# Designing a minibinder for an SseB family protein

The target is an SseB family protein from Cyanobacteriota.

Target sequence: MANFDALARQARSTQVEAAVNELFFELFALETWCFLHDPETVEQPLILELSDGTSLLPAFTDAERAQRWAEQSDFYTPGFESPVMIISVTYCLMWIWGGGLAEADRVSSLCFNLDAENFLLPLEAIQQMTIELLPDRRAEETASHHPDGETASHRLWRCKGGITPTFLGSPKSLAELDSAKATGI

Starting binder sequence: SEEKEELLEIVLDLFEKNGVEVSEELIEYLKEVIENDPKDLIFVLMEYGIDLTTSELIKFLKLIYQ

Computed backbone of the complex, before any changes:
């Protein structure tokens, strides 16, 4: 499994397109993303409204991270069972593209790995990455047996899959997290 | 249109692959969704718990958003 803390740190500190692309390539290569059940409406994901009025959806690259953050947060009573919600990445992308989060009107971003080196990813950027990144990976899958296919596919992927650093948000501060409150979808 | 017919074929194939019974009622419903707003097919697929591969998702999104 990729070291997402190192990838996020590298992408944030350098702001180099290749480092940003590697972070997000590894993120979209995961089979699942992890979320948290809303403690009051468990069939819905936990959504945080920050003090500045923006809303974000906590997400995690693995279940251990989600569990750890849930245990450290004030949103769950001690012994709250099964706070982690595990969803396939393609299903998450369908949810984002279908406007399920936009129907809530409050979520504009996912925030990955609040337990550690967190990074913010606007829904619009996720949609753009789906279009730009996944078609290139699909082309690589079909052309992988060509002797020079790696070079040609790799160039197409990097040309199409470039993601500007402007999508990578700043890490959420401890003060911002302390003032957040849960809102359901 | 050719795109709407292709979209219906793709969705029906997805239902069959995922073991969902494809009734005449379901087919008629899918046709209505496609005629009204193909983007709503996302919600239909999610309601039935349909798993898409990356390749299937890209093909599907290209048809409903292009």
């Amino acid at each position: 499994m990729a070291n997402f803390d190192a990838l996020a740190r590298q992408a944030r500190s350098t702001q180099v397109e290749a480092a940003v692309n590697e972070l997000f390539f590894e993120l979209f290569a995961l089979e699942t993303w992890c979320f948290l059940h809303d403690p009051e409406t468990v069939e819905q994901p936990l959504i945080l409204e920050l003090s500045d009025g923006t809303s974000l959806l906590p997400a995690f690259t693995d279940a251990e991270r989600a569990q750890r953050w849930a245990e450290q947060s004030d949103f769950y009573t001690p012994g709250f069972e099964s706070p982690v919600m595990i969803i396939s990445v393609t299903y998450c992308l369908m949810w984002i593209w279908g406007g399920g989060l936009a129907e809530a009107d409050r979520v504009s971003s996912l925030c990955f790995n609040l337990d550690a080196e967190n990074f913010l990813l606007p829904l619009e950027a996720i949609q753009q990455m789906t279009i730009e990144l996944l078609p290139d990976r699909r082309a690589e899958e079909t052309a992988s047996h060509h002797p020079d296919g790696e070079t040609a596919s790799h160039r197409l992927w990097r040309c199409k899959g470039g993601i500007t650093p402007t999508f990578l948000g700043s890490p959420k501060s401890l003060a911002e997290l302390d003032s957040a409150k849960a809102t359901g979808i | 249109s050719e795109e709407k017919e292709e979209l219906l074929e793709i969705v029906l194939d997805l239902f069959e692959k995922n073991g969902v019974e494809v009734s005449e009622e379901l087919i008629e419903y899918l046709k209505e969704v496609i005629e009204n707003d193909p983007k709503d097919l996302i919600f239909v697929l999610m309601e039935y718990g349909i798993d898409l591969t990356t390749s299937e998702l890209i093909k599907f999104l290209k048809l409903i958003y292009q």

All structures and effects on binding described here are a model's predictions, reasonable guesses rather than measured results.

## Binder helices 3 and 4

Step 1 makes L61M in the binder's helix 4, and the binder shows a predicted loss in affinity relative to the parent, the best design so far. Methionine trades a branched side chain for a more flexible one. Neither version is placed on the target with confidence, so no contact explains the loss.

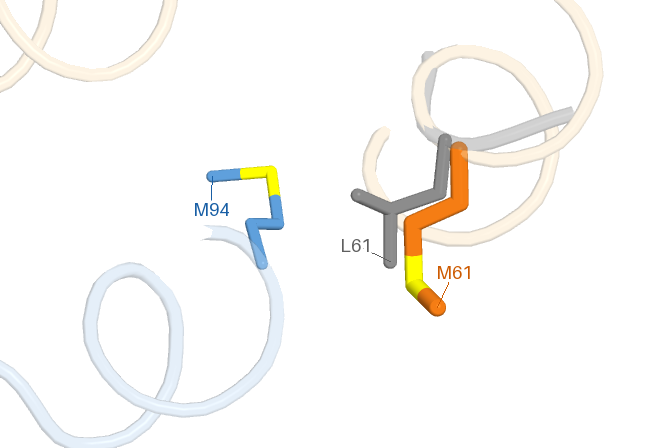
L61M near target Met94, with the old binder laid onto the new pose; the old side chain is gray, the new one orange and target residues blue. Only one of the repeated predictions is pictured each time, with dashes for its possible hydrogen bonds; the description keeps to bonds found in a majority of the models.

Step 2, M46F/K62P, is predicted to reduce affinity. It puts an aromatic ring in helix 3 and a proline in helix 4. Proline lacks the backbone NH that helical hydrogen bonding needs, which could be the cost, but the pose is uncertain and the two substitutions cannot be separated.

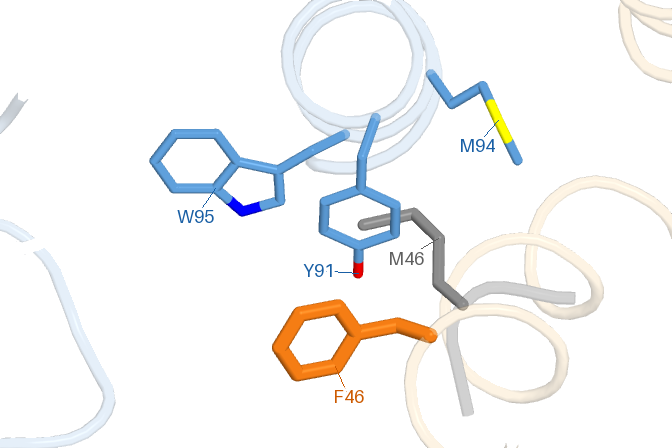
M46F with target Tyr91, Met94 and Trp95.

Step 3 tries M46I alone, and the interface is likely about as good as the parent's. The position stays hydrophobic and the binder still has no reliable placement, so it keeps Met46.

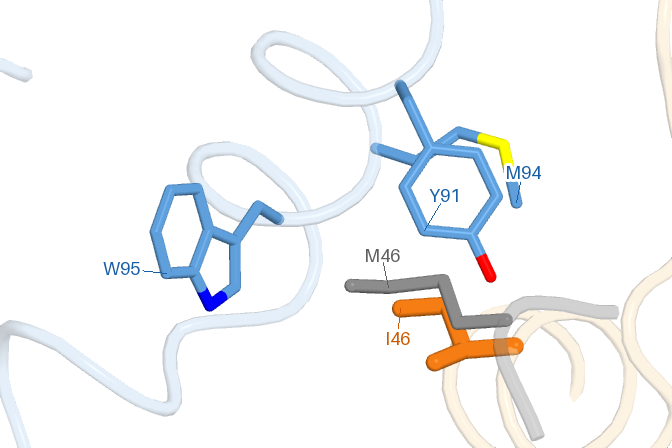
M46I with target Tyr91, Met94 and Trp95.

In step 4, F43L/L57F, engagement with the target likely remains steady. Helix 3 gives up an aromatic ring and helix 4 gains one. This exchange of hydrophobic bulk does not settle the pose, and neither substitution is kept.

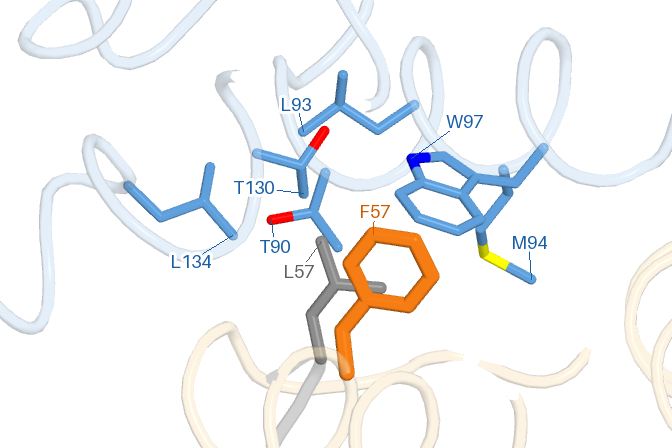
L57F with target Thr90, Leu93, Met94, Trp97, Thr130 and Leu134.

For step 5, the model suggests that L57T leaves affinity lower than before. Threonine is smaller, more polar and less suited to a helix than leucine. Any of these might matter, but there are no dependable contacts to tell us which.

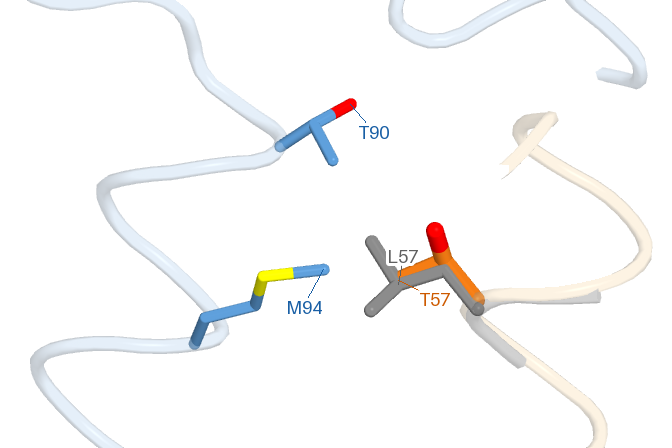
L57T near target Thr90 and Met94, with the old binder laid onto the new pose.

After I42K in step 6, the binder is expected to lose affinity. A charge replaces a hydrophobic side chain in helix 3, which would be costly if the position were buried. With the placement unresolved, that remains conjecture.

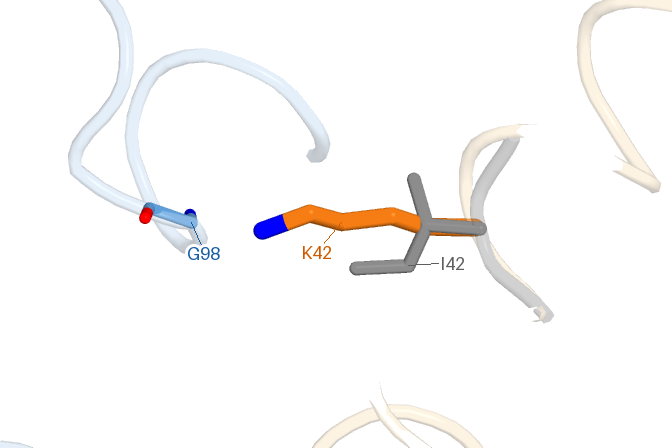
I42K near target Gly98, with the old binder laid onto the new pose.

## Around the binder's loop between helices 3 and 4

Step 7, I42L/T53N, is predicted to be roughly neutral for affinity. Both substitutions are conservative, keeping position 42 hydrophobic and loop position 53 polar. No trustworthy pose emerges, and the starting design remains the parent.

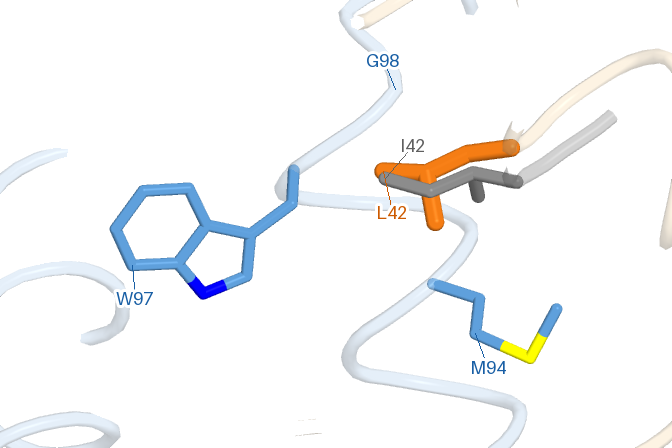
I42L with target Met94, Trp97 and Gly98.

Step 8 makes M46Y/S55D, and the interface is likely worse than the parent's. The pair adds a bulky phenol ring to helix 3 and a negative charge early in helix 4. Without a defined complex, the loss cannot be traced to either.

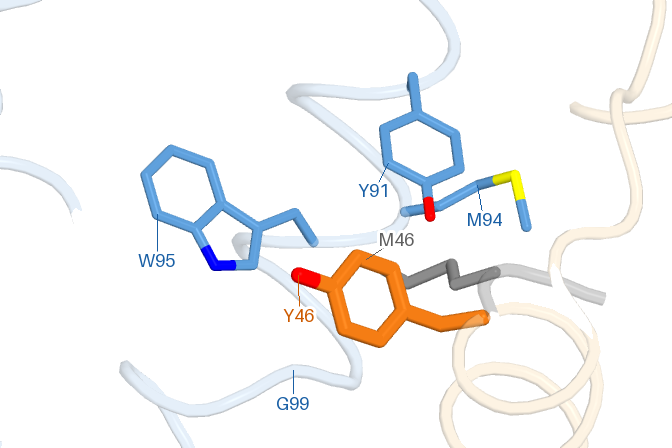
M46Y with target Tyr91, Met94, Trp95 and Gly99.

With T54R in step 9, engagement with the target likely intensifies greatly. The threonine version had no dependable placement, but this binder docks with confidence. Its Arg54, at the start of helix 4, hydrogen bonds to the backbone of target Phe28 and Leu30 and packs against target Leu134.

The target passes from a helix into a loop at Phe28 to Leu30, and such helix ends often leave backbone carbonyls exposed. Arginine offers long reach and a positively charged group that donates several hydrogen bonds, so it plausibly anchors the binder where a short threonine cannot. T54R is carried forward.

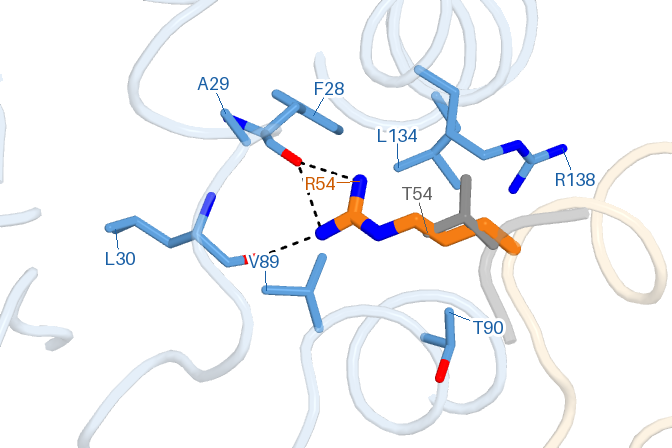
T54R with target Phe28, Ala29, Leu30, Val89, Thr90, Leu134 and Arg138.

In step 10, the model suggests that M46Y/K62W leaves affinity far lower than before. In the parent, binder Met46 packs against target Tyr91, Met94 and Trp95, while binder Lys62 in helix 4 lies against target Ile131. The variant can no longer be placed reliably. Two flexible chains have become large, rigid rings, which may crowd the interface. Aromatic residues at position 46 have fared poorly each time so far, but always alongside another substitution, so their share of the loss is unknown.

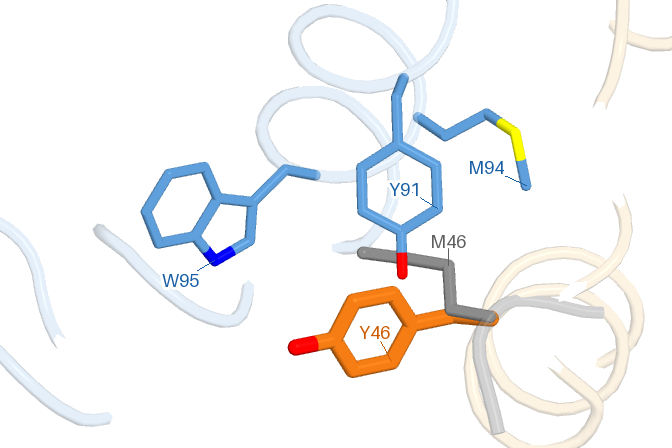
M46Y with target Tyr91, Met94 and Trp95, the variant laid onto the earlier design's pose.

After L52M/S55Q in step 11, the binder shows a predicted gain in affinity. In the binder's loop, Met52 does what Leu52 did: its backbone hydrogen bonds to target Thr90, and it packs against target Met94. Binder Ser55 had no lasting contact, whereas the longer Gln55 just grazes target Pro135. Methionine may fit a little more closely, or glutamine may support helix 4 better than serine, but the contacts change too little to explain the gain. Both substitutions join the parent.

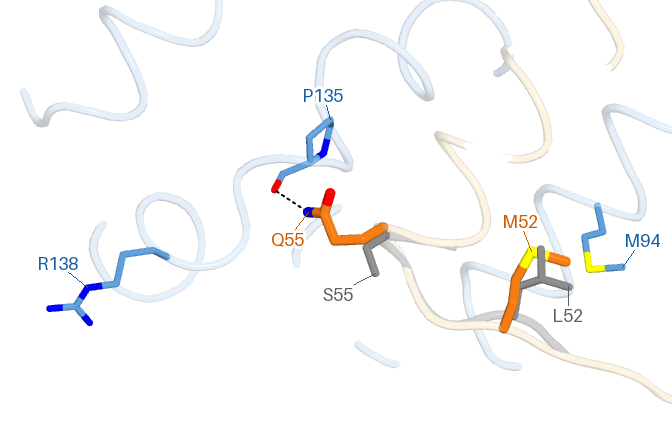
L52M/S55Q with target Met94, Pro135 and Arg138.

## The contact face of binder helix 4

Step 12, L57I/I58Y, is predicted to reduce affinity sharply. In the parent, binder Leu57 packs against target Thr90, Leu93 and Leu134, and binder Ile58 against target Thr130, Ile131, Leu134 and Pro135. Together they cover a largely hydrophobic patch spanning two target helices. The variant loses its well-defined pose. Isoleucine moves a branch next to the backbone and tyrosine adds considerable bulk, so either could spoil the fit. The inference is that shape matters here as well as hydrophobicity.

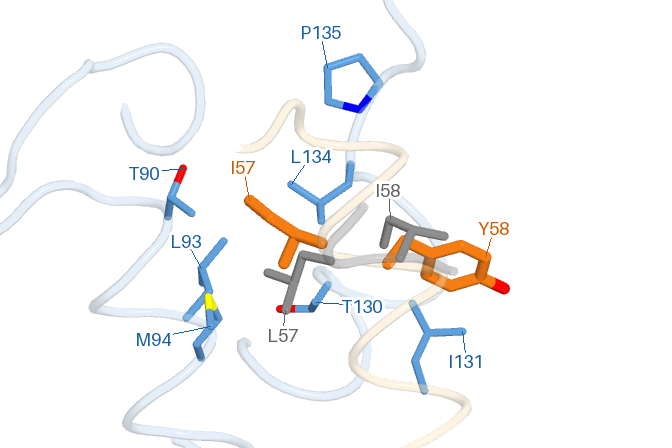
L57I/I58Y with target Thr90, Leu93, Met94, Thr130, Ile131, Leu134 and Pro135.

Step 13 makes Y65M near the binder's C-terminus, and the interface is likely far worse than the parent's. Binder Tyr65 both packs against target Trp97 and hydrogen bonds to its backbone. Met65 still packs there, but it has no hydroxyl and the hydrogen bond disappears. Contacts elsewhere go too: binder Asp51 no longer packs against target Tyr91, nor binder Ile58 against target Ile131. This suggests that the tyrosine's ring and hydroxyl help hold the whole binder in position. Tyr65 stays.

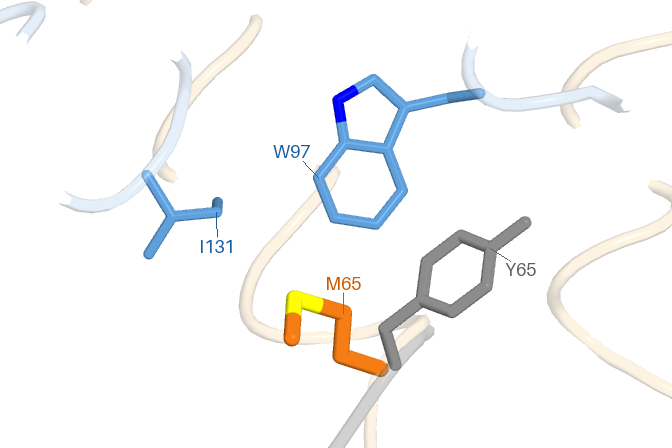
Y65M with target Trp97 and Ile131.

## Binder helices 2 and 3 and the following loop

In step 14, L30I/M46L, engagement with the target likely strengthens. The binder's position 30, in helix 2, makes no persistent target contact with either side chain. Binder Leu46 keeps the contacts of Met46, packing against target Tyr91, Met94 and Trp95 and hydrogen bonding to Tyr91 through its own backbone. Leucine is less flexible than methionine and may lose less freedom on binding, while Ile30 could alter the binder's internal packing. The contacts do not decide between these ideas, and both substitutions are carried forward.

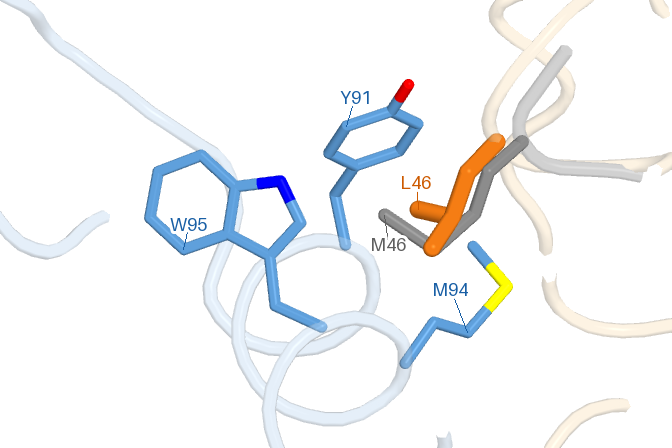
M46L with target Tyr91, Met94 and Trp95.

For step 15, the model suggests that I34V/I50P leaves affinity much lower than before, and the pose becomes uncertain. In the parent, binder Ile34 in helix 2 has no stable contact with the target, and binder Ile50 in the loop only brushes target Tyr91 and Met94. So little direct contact is at stake that an indirect cause seems more likely. Proline could distort the loop that presents binder Asp51 and Met52, or the smaller valine could loosen the fold. Neither is kept.

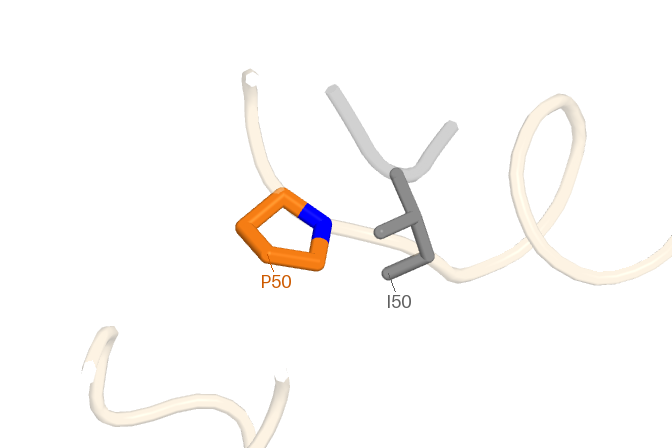
I50P, with no target residue close enough to be drawn.

## What this target wants from a binder

The best design is that of step 14, carrying L30I/M46L/L52M/T54R/S55Q. It is predicted to bind far better than the starting design, with a confidently modelled interface.

Final binder sequence: SEEKEELLEIVLDLFEKNGVEVSEELIEYIKEVIENDPKDLIFVLLEYGIDMTRQELIKFLKLIYQ

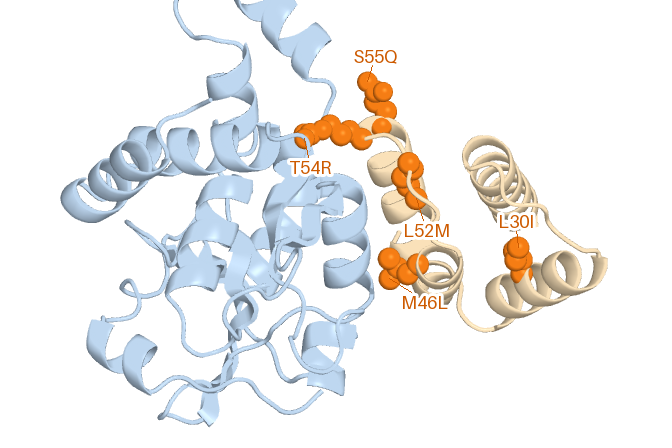
The whole final complex, with the target pale blue, the binder pale orange and side chains that differ from the start as orange spheres.

The predictions favor a hydrophobic face held in place by hydrogen bonds. The clearest evidence, from single substitutions, concerns the two ends of binder helix 4. Position 54 favors arginine, which reaches the backbone of target Phe28 and Leu30. Position 65 favors tyrosine, which combines packing on target Trp97 with a hydrogen bond to its backbone.

Between these anchors, the predictions favor medium-sized aliphatic side chains. Binder Leu57 meets target Thr90 and Leu93, Ile58 meets target Thr130 and Leu134, and Leu61 meets target Trp97.

Binder helix 3 supplies more nonpolar surface. Leu46 sits against target Tyr91, Met94 and Trp95, Ile42 against target Met94, Trp97 and Gly98, Leu45 against target Met94, and Phe43 against target Gly98. In the binder's loop, Met52 also covers target Met94 and bonds through its backbone to target Thr90. Binder Asp51 hydrogen bonds to target Ser88 and Thr90, which suggests keeping a polar side chain there, although no step tests it.

The predictions argue against replacing Tyr65 with methionine and, from steps without a reliable pose, against lysine at 42, threonine at 57 and methionine at 61. They also disfavor variants with large aromatic rings at 46, 58 or 62, or proline at 50 or 62, though each of those warnings rests on paired substitutions.